Q: The target is the septation regulator SpoVG from Staphylococcus, and the starting design is a 91-residue minibinder.

Target sequence: MKVTDVRLRKIQTDSRMKALVSITLDEAFVIHDLRVIEGNSGLFVAMPSKRTPDGEFRDIAHPINSEMRQEIQDAVMKVYDETDEVIPDKNASSDVTEESDEA

Starting binder sequence: SPNASGYTFDELYEALKKLVREKTKGLNVTEKDIELGIEDLFYDAMEEIAKEGSSFPVSEAGAHPRITRNYSIEELTDMVIKIIKERLANQ

Here is the predicted structure of the unmutated complex.
Amino acid sequence: MKVTDVRLRKIQTDSRMKALVSITLDEAFVIHDLRVIEGNSGLFVAMPSKRTPDGEFRDIAHPINSEMRQEIQDAVMKVYDETDEVIPDKNASSDVTEESDEA
Amino acid sequence: SPNASGYTFDELYEALKKLVREKTKGLNVTEKDIELGIEDLFYDAMEEIAKEGSSFPVSEAGAHPRITRNYSIEELTDMVIKIIKERLANQ
Repeated sequence: MKVTDVRLRKIQTDSRMKALVSITLDEAFVIHDLRVIEGNSGLFVAMPSKRTPDGEFRDIAHPINSEMRQEIQDAVMKVYDETDEVIPDKNASSDVTEESDEA
Repeated sequence: SPNASGYTFDELYEALKKLVREKTKGLNVTEKDIELGIEDLFYDAMEEIAKEGSSFPVSEAGAHPRITRNYSIEELTDMVIKIIKERLANQ
């Protein structure tokens, strides 16, 4: 399984959340709401999370082996390093706990 | 087990706010400081997951189940307080 497209928007912010990301797998399947996060040891890629019906907050899509995790991280970080455009941050502080306000 | 398993996200968030508020009484810590400290607790857990690249059961997928299954509420509270103090020292 390969990442065949990465779309991301960098966010200018004091918060640790640095970009919003979508990936396409095998030209056939899109995952939204991945994030590039500033960690204590550098940047890393976080998987999309949502509140589940049982009230927990869990990753809704994630790799289950190290090869797939590395494939996703390498593909996302390559595009991150190539991207110059940055947008202003309106909501810097809550992506790990973020629930979408569905309108 | 003395860990925080079984806390929903909302229960965990409210328990941490309450306990951190109590333990930081008199330290000029605001509600926003507490909220940001809890947020950083989750970011640090997300980083640990990403670095380890570990395969895990669905029940442990993500920062919330990772921290609740590995730490007690008291341990998580102390971790948040440490984060808050570090942030305030850097302001």

How does this design sit on the target?

A: All structures and binding outcomes here are computed predictions, and none has been measured. On the binder's second helix, Asp40 and Asp44 form salt bridges with target Arg16, while Tyr43, Met46 and Ala50 cover a hydrophobic patch at target Ile37 and Phe44. Binder Glu47 meets the target's Gly39 to Ser41 loop. The first and third helices engage the target strand around Phe57. This design is our reference until a mutant beats it.

Q: Does the binder mutant Glu39→Thr + Asp40→Leu + Glu47→Asp have reduced affinity? Glu39 has no stable partner, Asp40 pairs with target Arg16, and Glu47 hydrogen-bonds to the backbone of target Asn40 and Ser41.

A: Yes, predicted affinity falls sharply. No reliable bound arrangement emerges, so any explanation is an inference. Leucine cannot form the salt bridge, and aspartate may be too short to reach the loop.

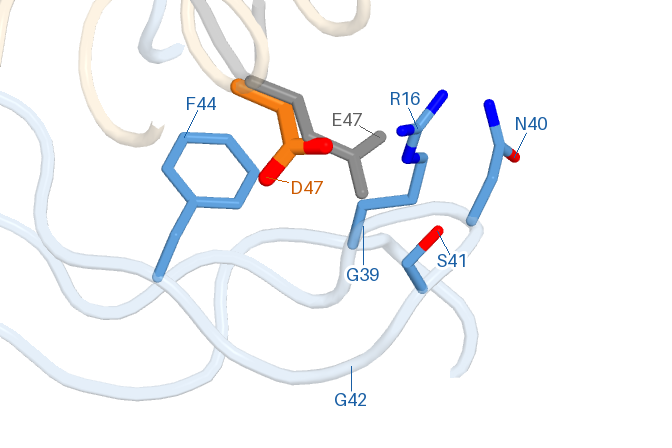
Glu47→Asp overlaid on the reference pose, with the old side chain gray, the new one orange, and target residues including Asn40, Ser41 and Phe44 blue. Here and below, any dashes link polar atoms that lie close in one sampled model; the description keeps to bonds found in a majority of the models.

Q: How should Phe9→Val + Asp44→Asn + Ile49→Arg rank? Phe9 rests on target Phe57, Asp44 bonds with target Arg16 and Asn40, and Ile49 grazes target Arg69.

A: Far below the reference in predicted binding, with its placement uncertain. Possible causes include lost aromatic packing, a neutralized salt bridge and a new positive charge near target Arg69.

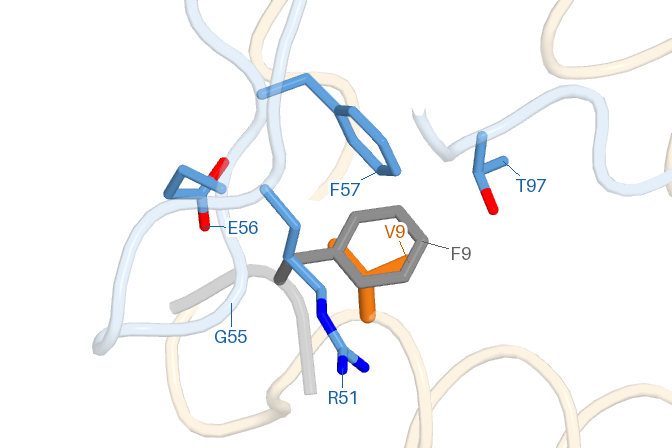
Phe9→Val with target Arg51, Gly55, Glu56 and Phe57.

Q: How does Tyr43→Val + Ala61→Asp + Arg69→Ala fare? Tyr43 lies against target Arg16 and Ile37, Ala61 shares a backbone hydrogen bond with target Asp59, and the binder's own Arg69 pairs with target Glu56.

A: It is predicted to fare much worse, and finds no convincing pose. Valine covers less surface than a ring, the aspartate may repel target Asp59, and alanine gives up a salt bridge.

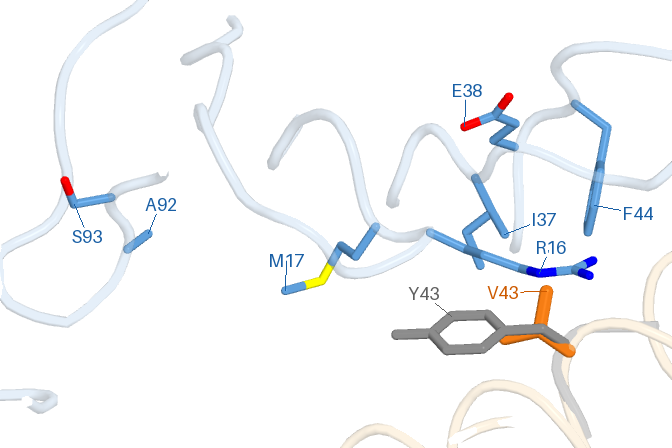
Tyr43→Val with target Arg16, Met17, Ile37 and Phe44.

Q: Would Asp44→Glu + Glu47→Leu + Gly62→Lys lose grip? Asp44 pairs with target Arg16, Glu47 holds the target's Asn40 loop, and Gly62 brushes target Asp59.

A: Yes, its modelled grip loosens greatly, leaving no dependable pose. Leucine's side chain cannot hydrogen-bond to the loop, and glutamate at 44, although still acidic, may be too long for the site.

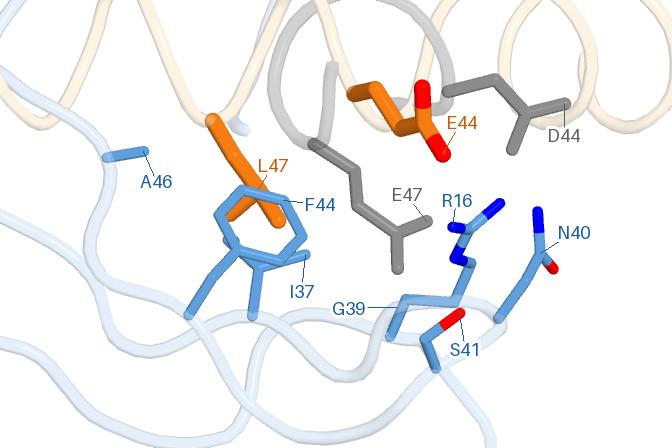
Glu47→Leu + Asp44→Glu overlaid on the reference pose, with target Arg16, Asn40 and Phe44.

Q: Following Tyr43→Gly + Glu47→Tyr + Gly62→Lys, how does binding compare? This replaces the ring on target Arg16 and Ile37, the acid at the target's Asn40 loop and the glycine near target Asp59.

A: Predicted binding is far worse, and the new contacts are unresolved. Glycine removes the packing and tends to destabilize helices, while tyrosine probably cannot reproduce a carboxylate's hold on the loop.

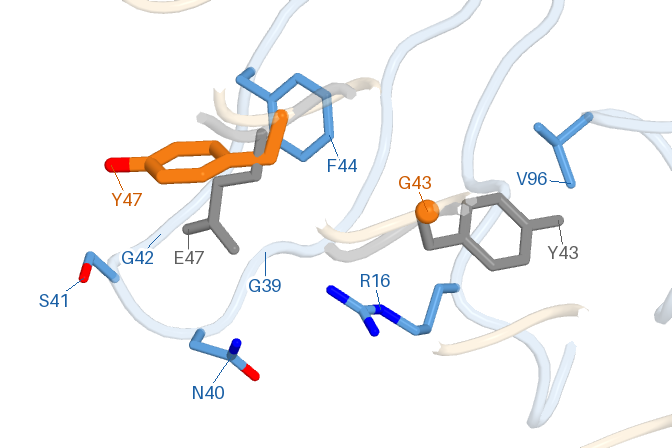
Glu47→Tyr + Tyr43→Gly overlaid on the reference pose, with target Arg16, Asn40 and Phe44.

Q: Does Thr8→Ser + Glu39→Phe + Ala61→Gly reduce affinity? Thr8 touches target Gly55, Glu39 has no lasting contact, and Ala61 meets target Asp59 and His62.

A: Yes, computed affinity drops steeply, with no trustworthy pose. The contacts do not readily explain so large a loss, though glycine could loosen the third helix.

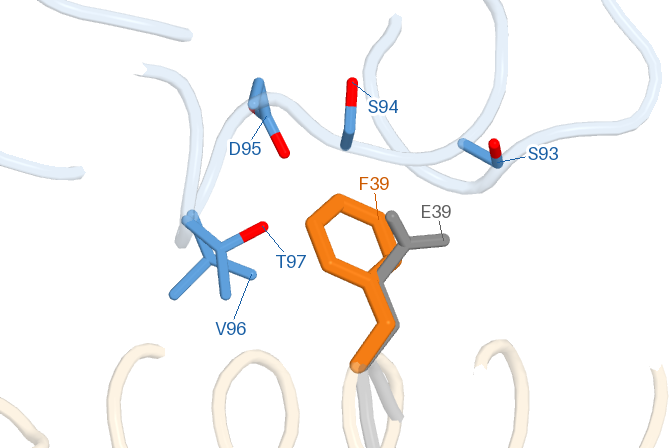
Glu39→Phe overlaid on the reference pose, with target Ser93 through Thr97.

Q: Where does Glu47→Lys + Phe56→Leu + Gly62→Ile rank? Glu47 bonds to the target's loop backbone, while Phe56 and Gly62 only skim target Arg69 and Asp59, respectively.

A: Far below the reference in the predictions, without a settled placement. Backbone NH groups suit a hydrogen-bond acceptor such as glutamate, so lysine is a plausible cause, though the other mutations may contribute.

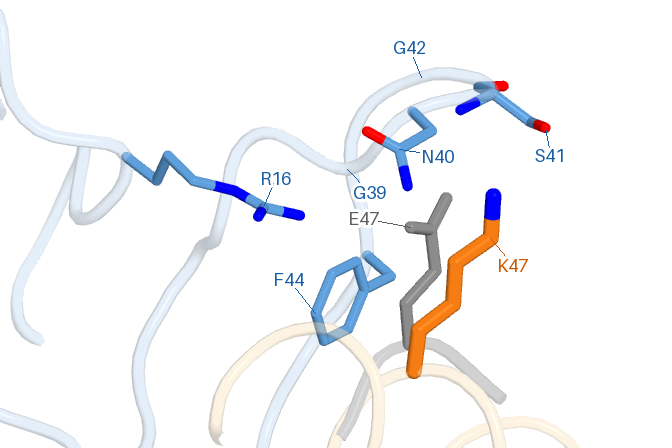
Glu47→Lys overlaid on the reference pose, with target Gly39, Asn40 and Ser41.

Q: How does Tyr7→Arg + Asp44→Gln + Glu47→Asn fare? Tyr7 lightly touches target Glu56, and the two acids engage target Arg16 and the Asn40 loop.

A: Much worse, by prediction, and its pose is unclear. Both amides can still hydrogen-bond, which suggests that polarity without the original charge and reach may not suffice.

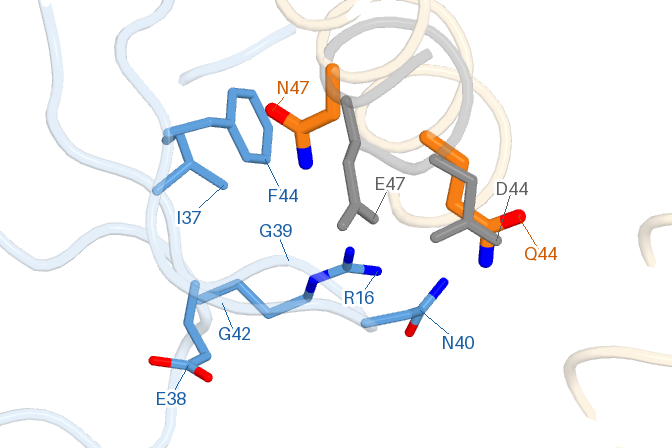
Glu47→Asn + Asp44→Gln overlaid on the reference pose, with target Arg16, Asn40 and Phe44.

Q: Would Phe9→Met + Asp40→Gln + Glu47→Met loosen the hold? Phe9 lies on target Phe57, Asp40 pairs with target Arg16, and Glu47 contacts target Phe44 as well as the loop.

A: Yes, the hold is expected to weaken, though less drastically than in the preceding mutants. There is again no reliable pose. Methionines might preserve some packing, but the charges at 40 and 47 are gone.

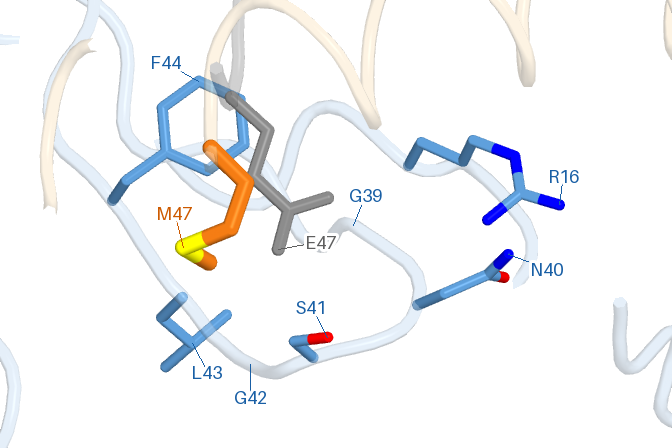
Glu47→Met with target Gly39, Asn40, Ser41 and Phe44.

Q: After Ser55→Asn alone, how does the binder compare? This loop serine hydrogen-bonds to the backbone of target Ile64.

A: It is predicted to bind comparably, so the reference stays. Asparagine only grazes target Ile64 and Asn65, suggesting that the serine's bond contributes little.

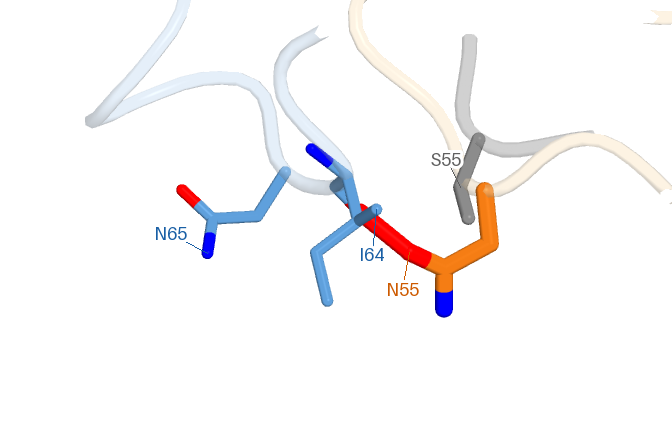
Ser55→Asn with target Ile64 and Asn65.

Q: Does Ser54→Thr reduce affinity? Ser54 sits in the same loop, with no persistent target contact.

A: No, it raises predicted affinity greatly, and this mutant becomes the reference. Thr54 makes a backbone hydrogen bond with target Arg69, and the pose shifts. Binder Thr8 moves from target Gly55 to Glu56, while binder Phe9 gains packing on target Arg51 and a backbone bond with Glu56. The bonds from binder Ser55 to target Ile64 and binder Ala61 to target Asp59 disappear. Threonine's branched side chain may restrict the loop and so reseat the binder.

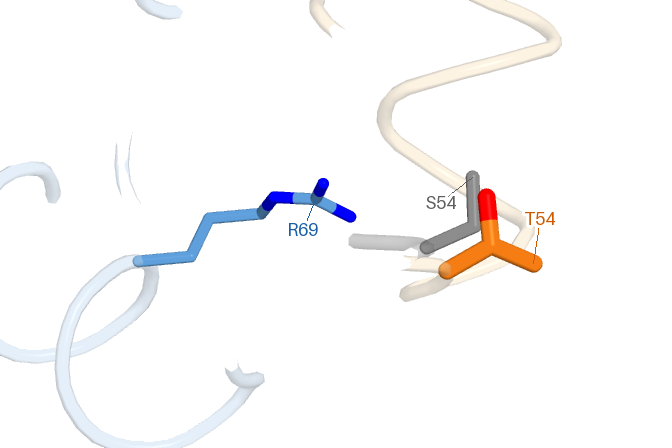
Ser54→Thr with target Arg69.

Q: How should Phe9→Asp + Ile49→Tyr + Thr54→Val rank against this new reference? Phe9 nestles against target Arg51 and Phe57, Ile49 brushes target Arg69, and Thr54 bonds with it.

A: Far below it in predicted binding, with no credible pose. Aspartate is probably a poor substitute for a ring beside target Phe57. Valine resembles threonine in shape, but this combination cannot show whether the hydroxyl matters.

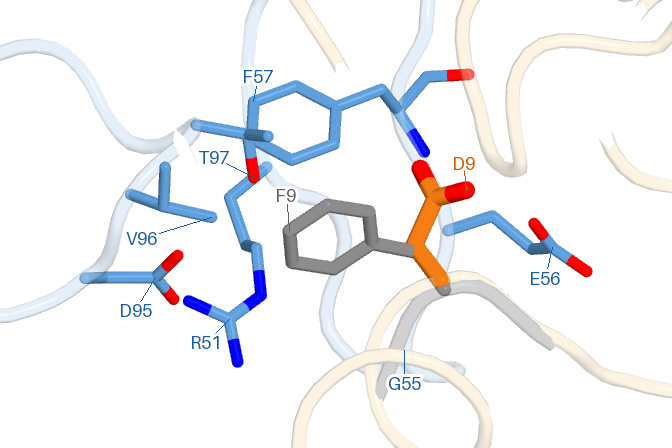
Phe9→Asp overlaid on the reference pose, with target Arg51, Glu56 and Phe57.

Q: How does Tyr43→Phe + Val58→Pro + Glu60→Ile fare? Tyr43 covers target Arg16 and Ile37. Val58 touches target Phe44 and Ala46 and pairs backbones with Met47. Glu60 forms a salt bridge with target Arg35, hydrogen-bonds to Ser49 and leans on Phe57.

A: It fares better in the predictions and becomes the reference, keeping Thr54. Phe43 adds target Met17 to its contacts, Pro58 retains target Phe44 and the Met47 bond, and Ile60 keeps only target Phe57. Binder Gly53 gains a backbone bond with target Arg69, and binder Pro57 and Ser59 settle against target Met47, although some packing is lost, including binder Phe9 on target Arg51. Better hydrophobic contact and a stiffer loop may outweigh the lost polar bonds, but no single mutation can take the credit.

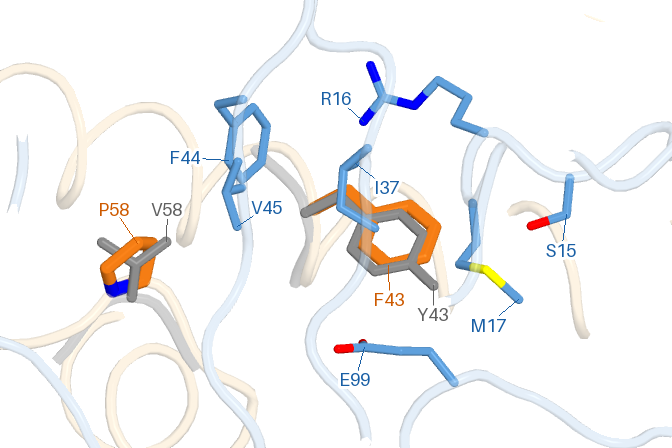
Tyr43→Phe + Val58→Pro with target Arg16, Met17, Ile37 and Phe44.

Q: Would Ser55→Asn lose grip in this background? Ser55 now only skims target His62, Pro63, Ile64 and Arg69.

A: No, the modelled grip stays about the same, and the mutation is not kept. Asparagine rests against target Ile64 and bonds to its backbone, so that bond again seems to matter little.

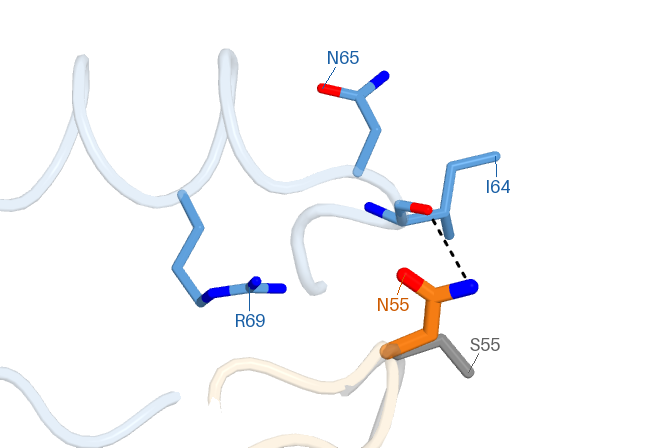
Ser55→Asn with target Ile64, Asn65 and Arg69.

Q: Following Ala61→Pro, how does binding compare? Ala61, in the third helix, now has a backbone hydrogen bond with target Ser49 and fits against target Phe57 and Arg58.

A: Predicted binding is far worse, with no secure pose. Proline lacks a backbone NH and adds a rigid ring, which probably disrupts hydrogen bonding and the close fit here.

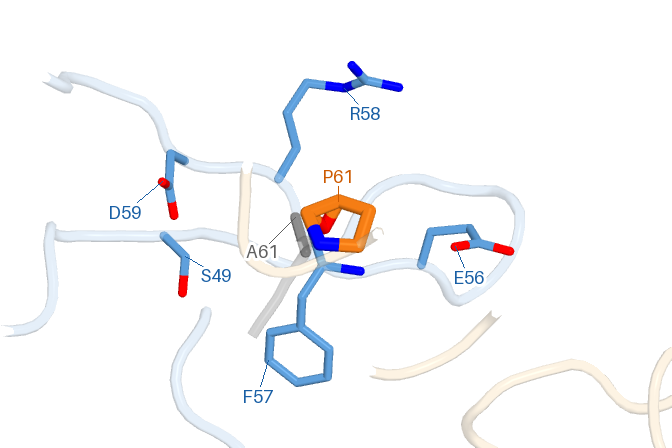
Ala61→Pro with target Ser49, Phe57 and Arg58.

Q: Does Phe42→Tyr + Ser55→Asn + Ala61→Pro reduce affinity? Phe42 has no regular target partner, Ser55 grazes the target's Ile64 region, and Ala61 meets target Ser49, Phe57 and Arg58.

A: Yes, computed affinity falls heavily. The pose shifts, none of the new residues holds a stable contact, and binder Thr8, Phe9 and Asp10 lose interactions at target Gly55 and Glu56. Proline is the likely cause, given its effect alone.

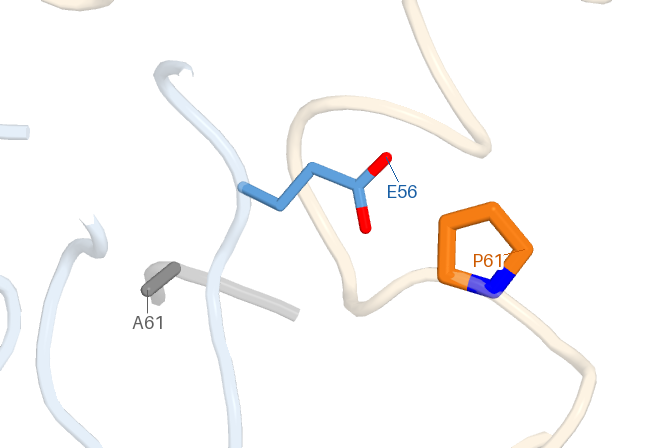
Ala61→Pro with target Glu56, the reference binder overlaid on the mutant's pose.

Q: Where does Ala50→Phe rank? Ala50, on the second helix, now just reaches target Phe44.

A: About level with the reference in predicted binding, so it is not adopted. The ring lies against target Phe44 and Gln73, but the added contact brings no evident benefit.

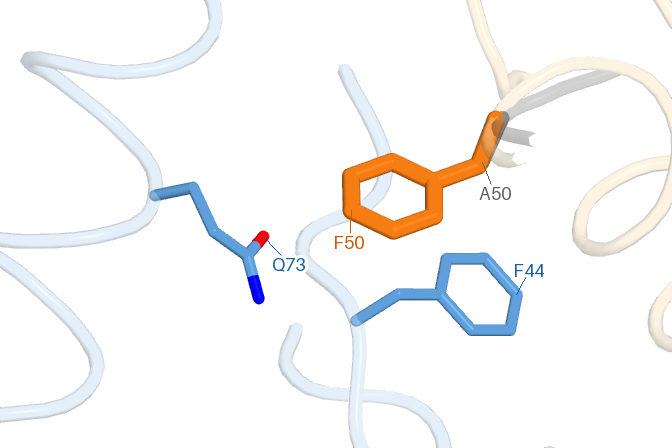
Ala50→Phe with target Phe44 and Gln73.

Q: How does Ile60→Pro fare? Ile60, in the third helix, rests on target Phe57.

A: It is predicted to fare worse. Proline touches target Ser49 and Phe57, and binder Ser55 gains packing on target Ile64. However, binder Phe43 loses target Met17, and binder Gly53 loses its bond with target Arg69. A constrained backbone here may disturb the fit farther away.

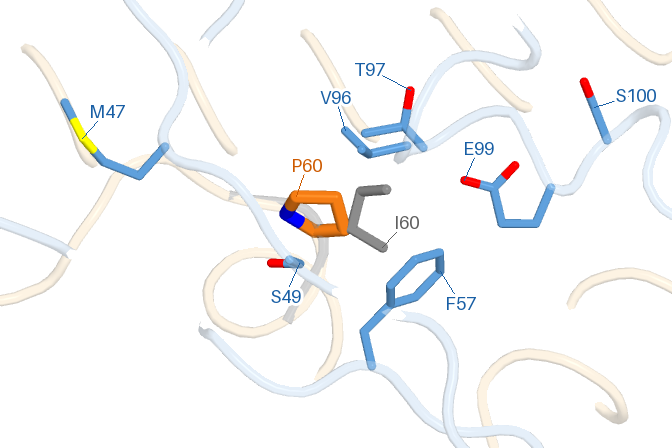
Ile60→Pro with target Met47, Ser49 and Phe57.

Q: Which design is best overall?

A: The one carrying Tyr43→Phe + Ser54→Thr + Val58→Pro + Glu60→Ile. It is predicted to bind far better than the start, with a confidently modelled interface.

Final binder sequence: SPNASGYTFDELYEALKKLVREKTKGLNVTEKDIELGIEDLFFDAMEEIAKEGTSFPPSIAGAHPRITRNYSIEELTDMVIKIIKERLANQ

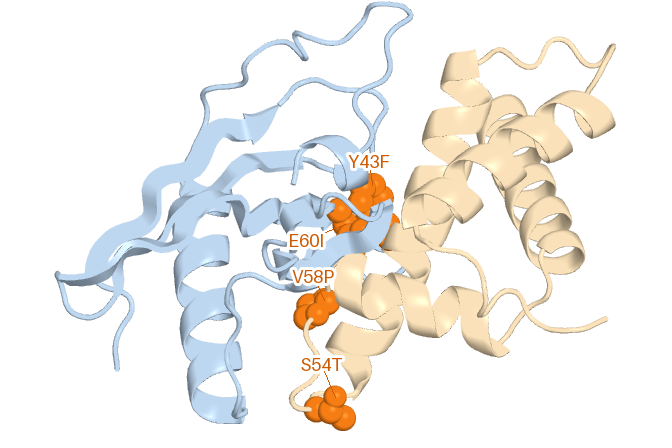
The final complex, with the target pale blue, the binder pale orange and the side chains that differ from the start as orange spheres.

Q: What does this target want from a binder?

A: The predictions favor a second helix with acids at 40 and 44 for target Arg16, glutamate at 47 for the target's Asn40 loop, and an aromatic ring at 43 for target Arg16, Met17 and Ile37. Binder Met46 covers target Phe44, while binder Phe9 and Asp10 hold the target's Arg51 to Phe57 stretch. These preferences rest on contacts and combined mutations, so their individual weights are uncertain.

The clearest evidence from single mutations favors threonine over serine at binder position 54 and alanine over proline at 61. Pro58 and Ile60 are favored together with Phe43, whereas extra contacts at 50 and 55 add little. The predictions argue against proline at 60 or 61, and against combinations that strip away the interface acids of the second helix or the rings at 9 and 43.